Engineer: How does a nanobody grip a site where oily side chains lie among exposed loop backbone and a few charges? Burying the former tends to pay, but polar groups that lose their water need new partners. The target is the flagellar assembly protein FliW.

Its sequence: MSAIRFVSPPPGLEPLADFELSPVDGAAGLFTLASAERPEIRLFTLDAERHLPGYSPELPDDRAVELGIETADQAQLLVVVTPSLQGSTVNLLAPVIVNRLTGAALQLVLDDDAFPVRAELAALAGA

The starting nanobody: EVQLVESGGGVVQPGGSLRLSCVASRISLSGMLMAWYRQTPGNQRDWLATIDFFDRKNYADSVKGRFTVSRDNAKNTVYLQMNSLRPEDTALYYCRDGFFDYWGQGTLVTVSS

In silico complex, binder last:
Amino acid sequence: MSAIRFVSPPPGLEPLADFELSPVDGAAGLFTLASAERPEIRLFTLDAERHLPGYSPELPDDRAVELGIETADQAQLLVVVTPSLQGSTVNLLAPVIVNRLTGAALQLVLDDDAFPVRAELAALAGA
Amino acid sequence: EVQLVESGGGVVQPGGSLRLSCVASRISLSGMLMAWYRQTPGNQRDWLATIDFFDRKNYADSVKGRFTVSRDNAKNTVYLQMNSLRPEDTALYYCRDGFFDYWGQGTLVTVSS
């Protein structure tokens, strides 16, 4: 588990900025992201580098500076998973970017409308 | 309501094999995170194996190489193939959905001569 501090609260979760990123047993690259202040507020997140190799959104330079990211390997790219009994989805429009060295994070809403907010998780398998 | 029902437990000699099944209703296992756990009396449930939504499989060191998890989406069923069973594998075995934390009732496996 690692401490995550959002430089600004994720949209919809104001004023929560302090989170803990914890691995899920037996599911490499899947994490819970839980509020330190309100632990009942938790999200599932998926490491895009491990699981979504074709997903490489641009990190704008000003956001990289805000996070203290100097090289691409310092950035961890997470996408939020929404579980569903009929099929889970991931939000590809608004990834979470984490500085691997410091835990500084933000949720970045991408400018490109081609990124779906609700991509079916099962459909992303096998590319 | 969602149900997970384990079956296939029983008594087997050391070195033997068993195949456990976990049948789900009112939840689609396609694209779901499913796991097997086991529990002995007085202890916490121990994680054994996970099959994720991309059909990637991971195992606890204690069972790696002997147990295999798999999924049949057409039957909405997850399996645990257990080979080379040892007396220390004696336990109540549970399947679990990792997103919503539904659990089955468990199926008993006893490994003894």
């Amino acid at each position: 588990m690692s401490a995550i501090r959002f430089v600004s609260p994720p949209p919809g979760l104001e004023p929560l900025a302090d989170f803990e990123l914890s691995p899920v047993d037996g599911a490499a690259g899947l994490f819970t992201l839980a509020s330190a202040e309100r632990p009942e507020i938790r999200l599932f997140t998926l490491d895009a580098e491990r699981h979504l190799p074709g997903y490489s959104p641009e990190l704008p330079d000003d956001r990289a500076v805000e996070l203290g990211i100097e090289t691409a390997d310092q950035a961890q790219l997470l996408v939020v998973v929404t579980p569903s009994l009929q099929g889970s989805t991931v939000n590809l429009l608004a990834p979470v970017i984490v500085n691997r060295l410091t835990g500084a994070a933000l949720q970045l809403v991408l400018d490109d409308d081609a990124f779906p907010v609700r991509a079916e998780l099962a459909a992303l398998a096998g590319a | 309501e969602v149900q997970l029902v384990e079956s296939g437990g029983g008594v087997v000699q050391p070195g033997g094999s068993l195949r456990l099944s976990c049948v789900a209703s009112r939840i689609s296992l396609s694209g779901m995170l499913m796991a097997w756990y086991r529990q002995t009396p007085g202890n916490q449930r121990d994680w054994l194996a996970t099959i994720d939504f991309f059909d990637r499989k991971n195992y606890a060191d204690s069972v790696k190489g002997r147990f295999t998890v798999s999924r049949d989406n057409a039957k909405n069923t997850v399996y645990l193939q257990m080979n080379s069973l040892r007396p220390e594998d004696t336990a109540l075995y549970y399947c679990r959905d990792g997103f919503f934390d539904y659990w089955g009732q468990g199926t008993l496996v006893t490994v003894s001569s």

Analyst: The structures are computed, and every verdict on binding is a prediction drawn from a modeled interface, with nothing measured. Numbering runs sequentially along each chain and follows no antibody scheme. Each step is compared with the parent sequence, meaning the best design so far.

Engineer: What does Leu33→Asn/Arg56→Tyr do, in the binder's CDR1 and CDR2?

Analyst: Predicted affinity is about level, so the parent sequence stays. Leu33 rests against target Ala27, which asparagine only grazes, and tyrosine gives up the arginine's hydrogen bond to target His51. New contacts may compensate, including a hydrogen bond from binder Tyr37 to target Asp25.

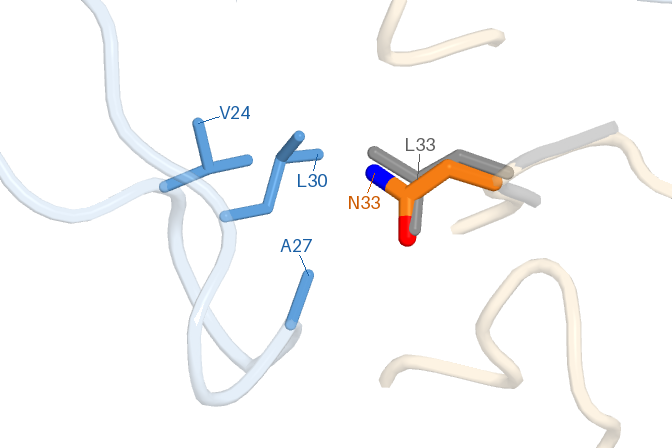
Leu33→Asn, with the old side chain gray, the new one orange, and target Val24, Ala27 and Leu30 blue. Only one of the repeated predictions is pictured each time, with dashes for its possible hydrogen bonds; some don't hold up in repeat predictions, and the text doesn't count them.

Engineer: And Phe100→His, in CDR3?

Analyst: Predicted binding is weaker. The phenyl ring lies along target Pro83, Ser84 and Leu85, while histidine hardly reaches them. A smaller, more polar ring probably covers this largely nonpolar stretch less well.

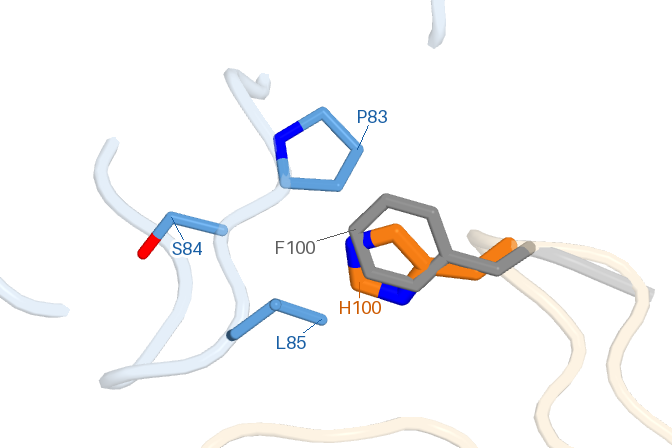
Phe100→His beside target Pro83, Ser84 and Leu85.

Engineer: What about Asn58→Trp, in CDR2?

Analyst: The calculation disfavors it. Asparagine hydrogen-bonds to the backbone of target Gly26, whereas tryptophan leans on target Ala28. Touching a small alanine apparently does not repay the cost of fitting in so large a ring.

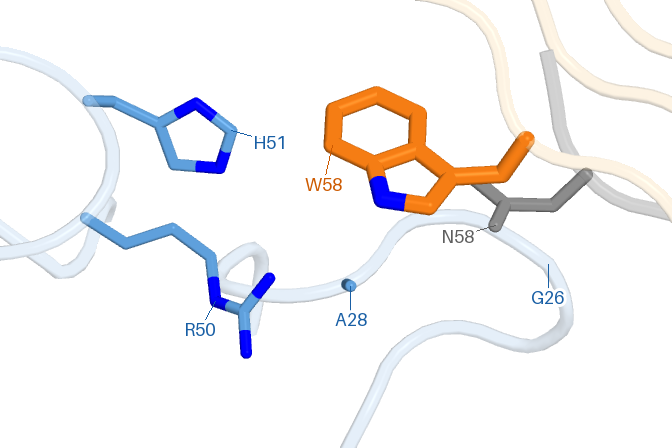
Asn58→Trp near target Gly26 and Ala28.

Engineer: How does Leu33→Met/Arg56→Glu fare?

Analyst: It is predicted to bind about as well as the parent sequence, which is retained. Methionine exchanges target Ala27 for Val24 and Leu30, staying in nonpolar company. Glutamate loses the hydrogen bond to target His51 and only skims that residue and Ala28. The effects may be small, or may cancel.

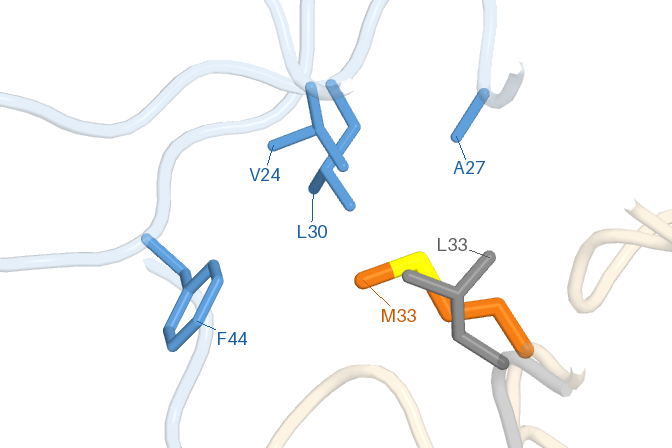
Leu33→Met among target Val24, Ala27, Leu30 and Phe44.

Engineer: What happens with Arg56→Thr alone?

Analyst: Predicted binding is essentially unchanged, and the change is not kept. Threonine has no lasting contact with the target, so the arginine's hydrogen bond and packing with target His51 seem to contribute little. An exposed hydrogen bond often just replaces one with water.

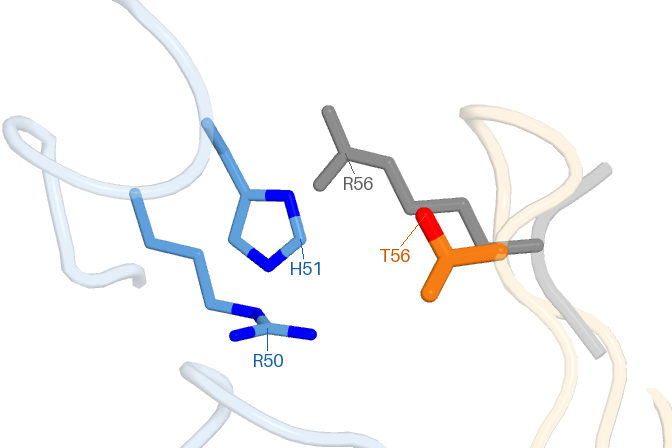
Arg56→Thr near target Arg50 and His51.

Engineer: And Ser28→Met/Arg56→Ala?

Analyst: The pair is computed to be roughly neutral, leaving the parent sequence in place. In CDR1, methionine adds contact with target Gln86 and preserves the hydrogen bond to target Leu85, which joins the two backbones and needs no side-chain atom. Alanine lets go of target His51.

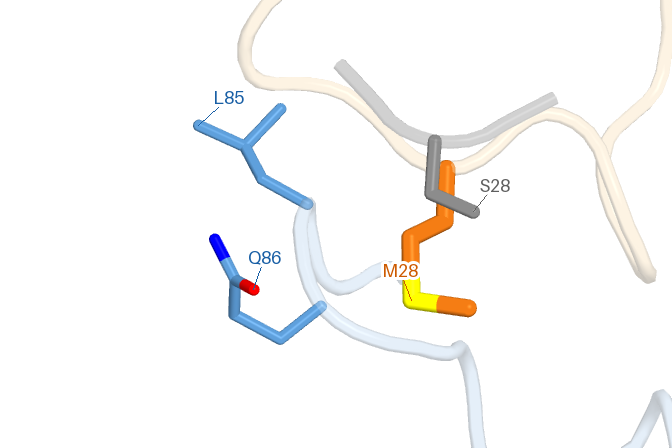
Ser28→Met beside target Leu85 and Gln86.

Engineer: What comes of Phe53→Asp/Phe100→Tyr?

Analyst: Predicted affinity falls sharply. The complex cannot be modeled reliably, so the new contacts are unknown. In the parent sequence, Phe53 of CDR2 sits against target Leu30, Leu46 and Leu121. A carboxylate among those leucines is plausibly costly, but the hydroxyl added at binder position 100 may share the blame.

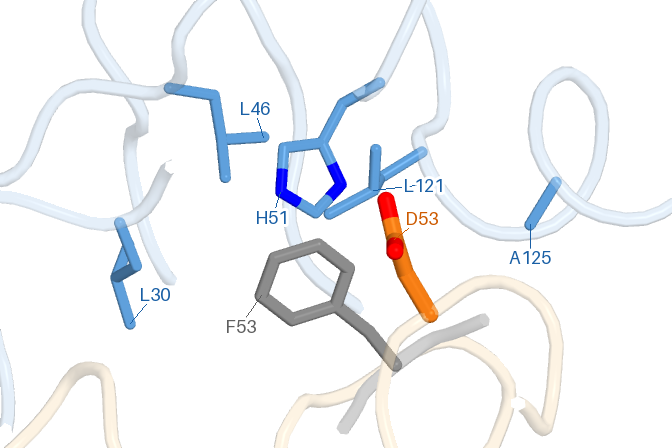
Phe53→Asp with target Leu30, Leu46 and Leu121.

Engineer: Take Gly31→Trp/Phe99→Met, in CDR1 and CDR3.

Analyst: That design is predicted to bind worse, again without a trustworthy placement. Gly31 sits just within reach of target Ser88, Leu121 and Ala122, while Phe99 nestles among target Leu30, Phe44, Val81 and Pro83. Crowding by tryptophan or loss of the phenyl ring could each explain it.

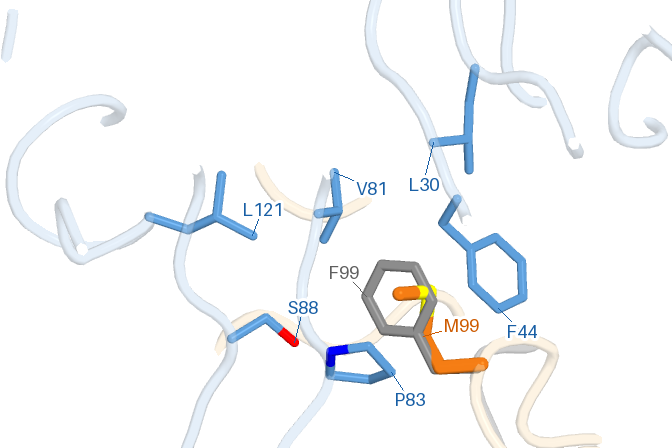
Phe99→Met with target Leu30, Phe44, Val81 and Pro83.

Engineer: What about Arg56→Glu/Gly98→Leu?

Analyst: Predicted affinity rises, and this becomes the parent sequence. Glutamate replaces the bond to target His51 with a salt bridge to target Arg50, pairing opposite charges. Leu98 in CDR3, like the glycine, only brushes target Phe44. Binder Leu33 gains target Leu30, while binder Phe54 loses target Leu124. The salt bridge is a tempting explanation, but the same glutamate brings no gain alongside binder Met33, so the credit belongs to the pair.

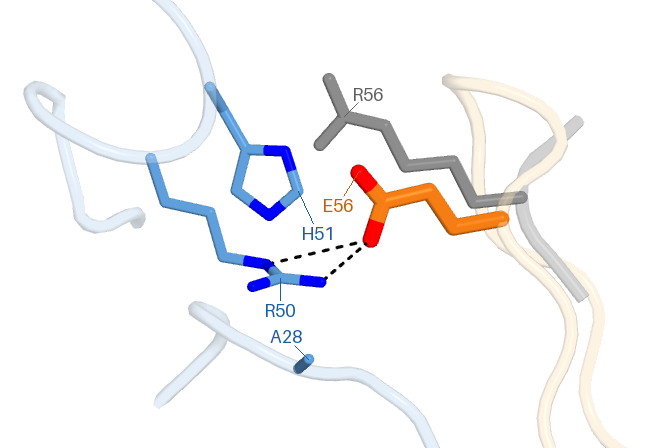
Arg56→Glu near target Ala28, Arg50 and His51.

Engineer: On that background, how does Met32→Leu/Phe53→Tyr do?

Analyst: It is computed to be unfavorable. In CDR1, leucine loses the methionine's faint contacts with target Ser84, Leu85 and Ser88. Tyrosine keeps target Leu121 but leaves Leu30 and Leu46. Its hydroxyl may suit that oily patch poorly, though the step does not separate the changes.

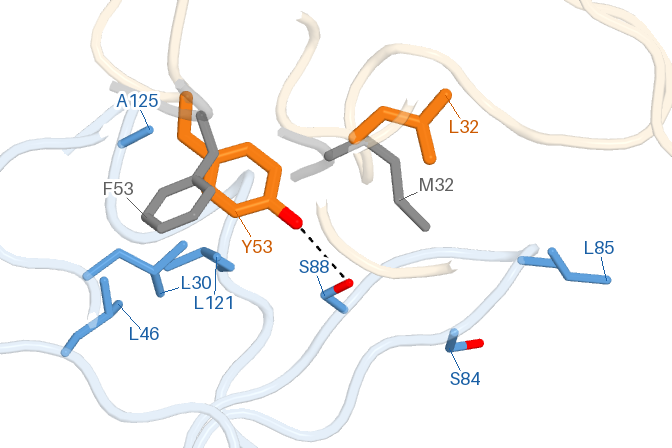
Met32→Leu/Phe53→Tyr with target Leu30, Leu46, Leu85, Ser88 and Leu121.

Engineer: And Asn58→Asp?

Analyst: Predicted affinity holds about steady, and asparagine stays. Aspartate remains against target Gly26 without the backbone hydrogen bond. That bond thus looks dispensable, and tryptophan's trouble here may have more to do with bulk.

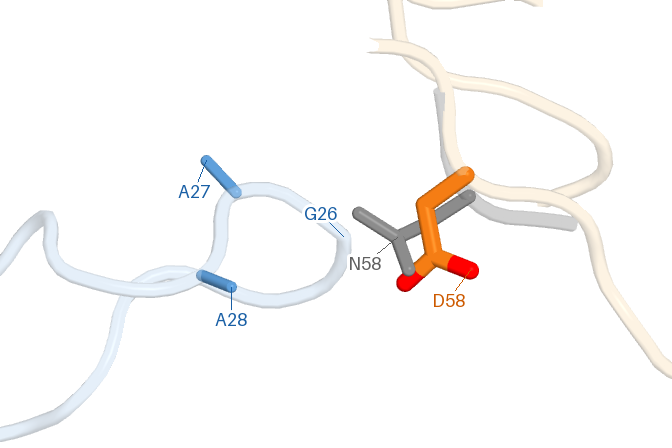
Asn58→Asp beside target Gly26, Ala27 and Ala28.

Engineer: What does Leu33→Glu/Phe100→Leu give?

Analyst: Weaker predicted binding. Glutamate keeps target Leu30 but loses Ala27, and leucine keeps target Pro83 and Leu85 but loses Ser84. Extra contacts from binder Thr50 and Phe99 do not rescue it. Placing a charge against a leucine may be costly, although either change could be responsible.

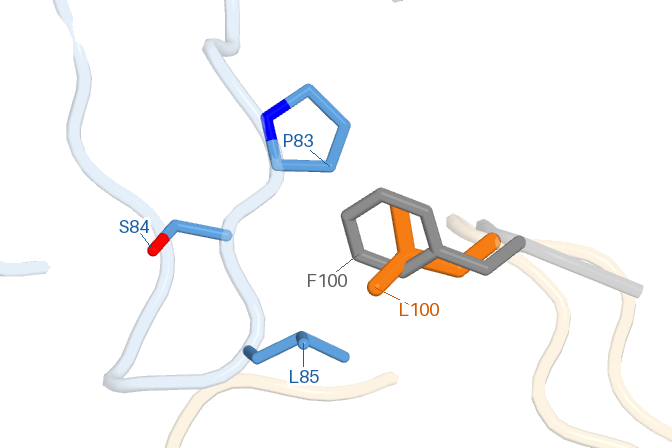
Phe100→Leu beside target Pro83, Ser84 and Leu85.

Engineer: How about Phe54→Tyr/Asn58→Thr, both in CDR2?

Analyst: The pair is disfavored by the calculation. Tyrosine retains target His51 and Ala125 and adds a hydrogen bond to the His51 backbone, but parts from target Leu46. Threonine reproduces the asparagine's contacts with target Gly26. That points tentatively to lost hydrophobic packing at binder position 54.

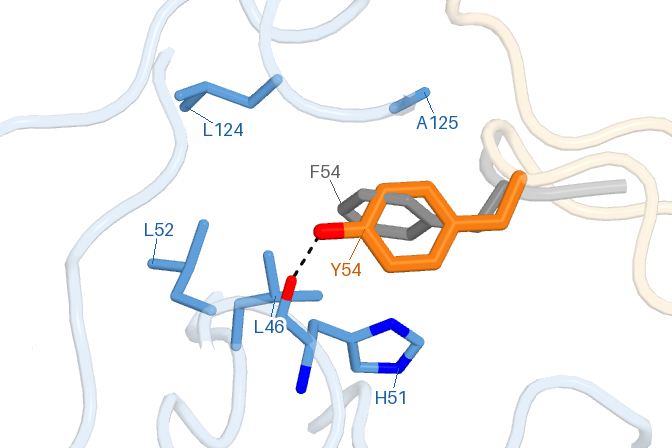
Phe54→Tyr among target Leu46, His51 and Ala125.

Engineer: And Asp52→Thr/Phe99→His, in CDR2 and CDR3?

Analyst: Predicted affinity falls. Threonine swaps a glancing contact with target His51 for packing against target Ala27. Histidine keeps target Phe44 and Pro83 and hydrogen-bonds to target Ser88, but leaves target Val81, while binder Val2 and Phe100 both lose target Leu85. A polar ring may fill this greasy pocket poorly, though the threonine could also contribute.

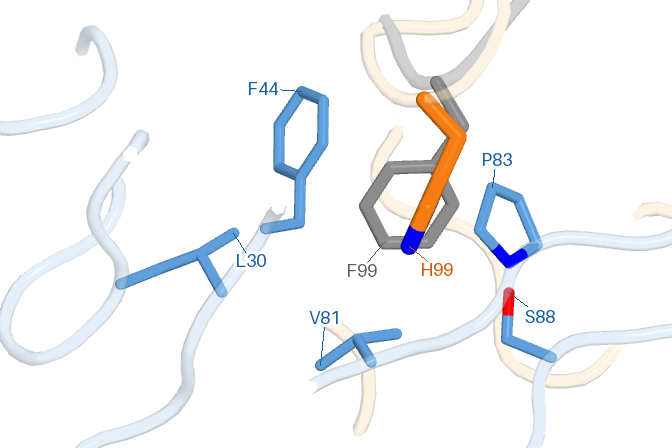
Phe99→His among target Phe44, Val81, Pro83 and Ser88.

Engineer: What comes of Ser28→Thr/Phe53→Pro?

Analyst: Predicted binding is stronger, and both changes carry forward. Threonine maintains the backbone bond to target Leu85. Proline holds target Leu30 and Leu121 while giving up Leu46. Binder Phe54 now reaches target Leu121, and binder Leu33 loses target Ala27. Proline is nonpolar and restricts the backbone, so it may settle CDR2 into a useful shape, but its share is not isolated.

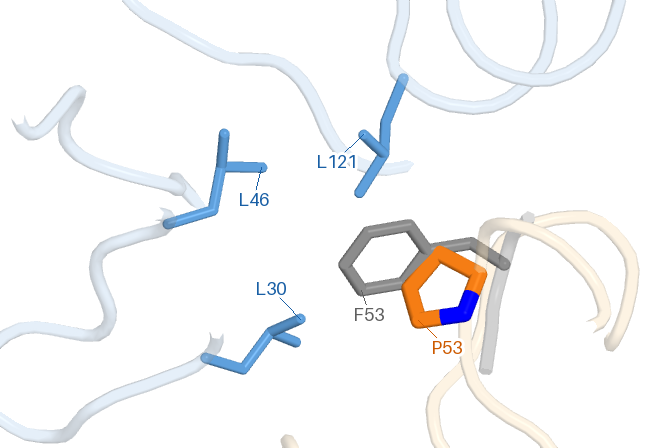
Phe53→Pro with target Leu30, Leu46 and Leu121.

Engineer: What does Phe100→Leu do on its own?

Analyst: It is favored by the calculation and joins the parent sequence. Leucine covers target Pro83, Ser84 and Leu85, as the ring does. Around it, binder Gly31 gains a backbone hydrogen bond to target Ser88, binder Tyr102 reaches target Leu85, and binder Leu33 shifts from target Leu30 to Ala27. A smaller side chain that stays nonpolar may let its neighbors draw closer. This casts suspicion on binder Glu33 in the earlier pairing, although the background also differs.

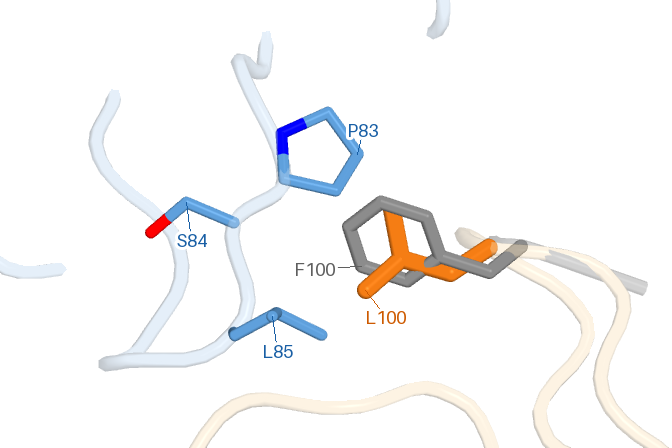
Phe100→Leu alongside target Pro83, Ser84 and Leu85.

Engineer: How does Gly31→Asn/Leu98→Phe fare?

Analyst: It is predicted to bind worse. Asparagine meets target Leu121 and Ala122 but loses the glycine's backbone bond to target Ser88. Phenylalanine presses against target Val24 and Phe44, where leucine only brushes Phe44. The added packing does not explain the decline. The lost bond or crowding might, since both designs that enlarge binder Gly31 suffer, but each carries a second change.

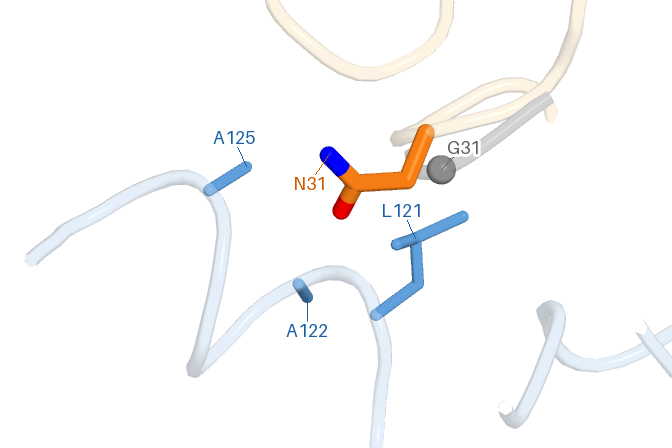
Gly31→Asn near target Leu121, Ala122 and Ala125.

Engineer: What about Met32→Glu?

Analyst: Predicted affinity rises, and the glutamate is kept. Methionine lies against target Gly87, whereas glutamate hydrogen-bonds to both the backbone and the side chain of target Ser88. A carboxylate can accept bonds from an amide and a hydroxyl, which probably suits this polar loop. Binder Phe99 also gains target Ser88 and Leu121. The improvement comes even though binder Gly31 loses its bond to target Ser88, binder Ile27 leaves target Leu85, and binder Leu33 leaves target Ala27.

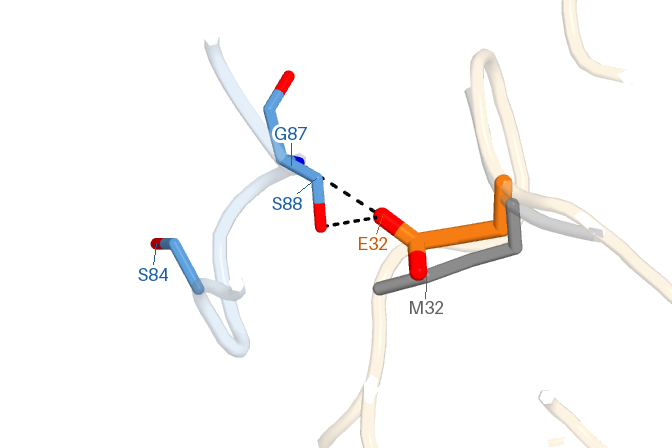
Met32→Glu beside target Ser84, Gly87 and Ser88.

Engineer: And Pro53→Val?

Analyst: Predicted binding is much weaker, so proline stays. Proline sits against target Leu121, while valine only skims target Leu121 and Ala125. In CDR1, binder Thr28 and Glu32 lose their bonds to the backbones of target Leu85 and Ser88, and new packing by binder Ile27 and Phe99 does not compensate. Valine is nonpolar and similar in size, which suggests that proline's hold on the backbone helps position the wider interface.

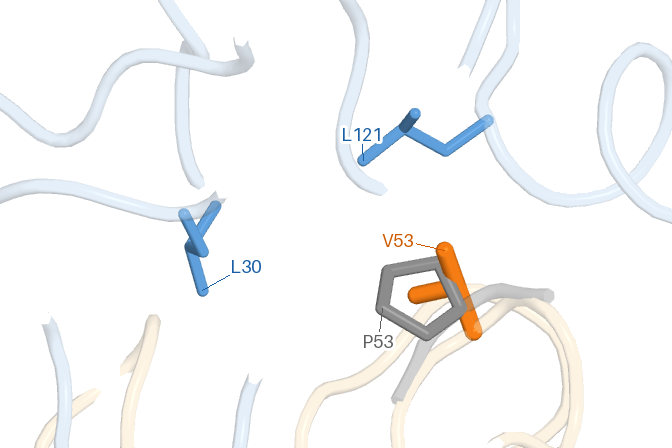
Pro53→Val with target Leu30 and Leu121.

Engineer: Which design comes out best overall?

Analyst: The one carrying Ser28→Thr/Met32→Glu/Phe53→Pro/Arg56→Glu/Gly98→Leu/Phe100→Leu. It is predicted to bind far better than the starting nanobody, and its interface is modeled with confidence.

Its sequence: EVQLVESGGGVVQPGGSLRLSCVASRITLSGELMAWYRQTPGNQRDWLATIDPFDEKNYADSVKGRFTVSRDNAKNTVYLQMNSLRPEDTALYYCRDLFLDYWGQGTLVTVSS

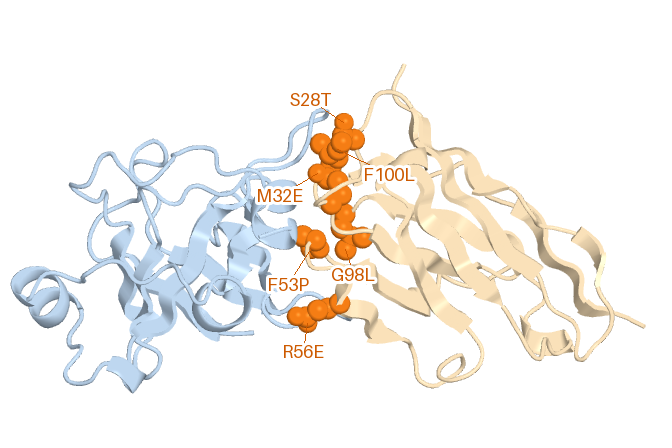
The whole final complex, with the target pale blue, the binder pale orange, and side chains that differ from the start as orange spheres.

Engineer: So what does this target want from a binder?

Analyst: The predictions favor a nonpolar center. Binder Phe99 fills the pocket around target Leu30, Phe44 and Val81, and binder Phe54 covers target Leu46, His51, Leu121 and Ala125. Beside them, they favor a rigid proline at binder position 53 and leucine at 100, along target Pro83 to Leu85.

Around that center, they favor polar groups with specific partners: binder Glu32 with target Ser88, the backbone of binder Thr28 with target Leu85, and binder Glu56 with target Arg50, although that glutamate's gain appears only together with binder Leu98. Binder position 58 accepts asparagine or aspartate against target Gly26.

They disfavor histidine at binder position 100, tryptophan at 58 and valine in place of Pro53. Less certainly, because the changes come in pairs, they disfavor enlarging Gly31, placing a charge at 33, and putting more polar side chains at 53, 54 or 99, even when these offer a new hydrogen bond.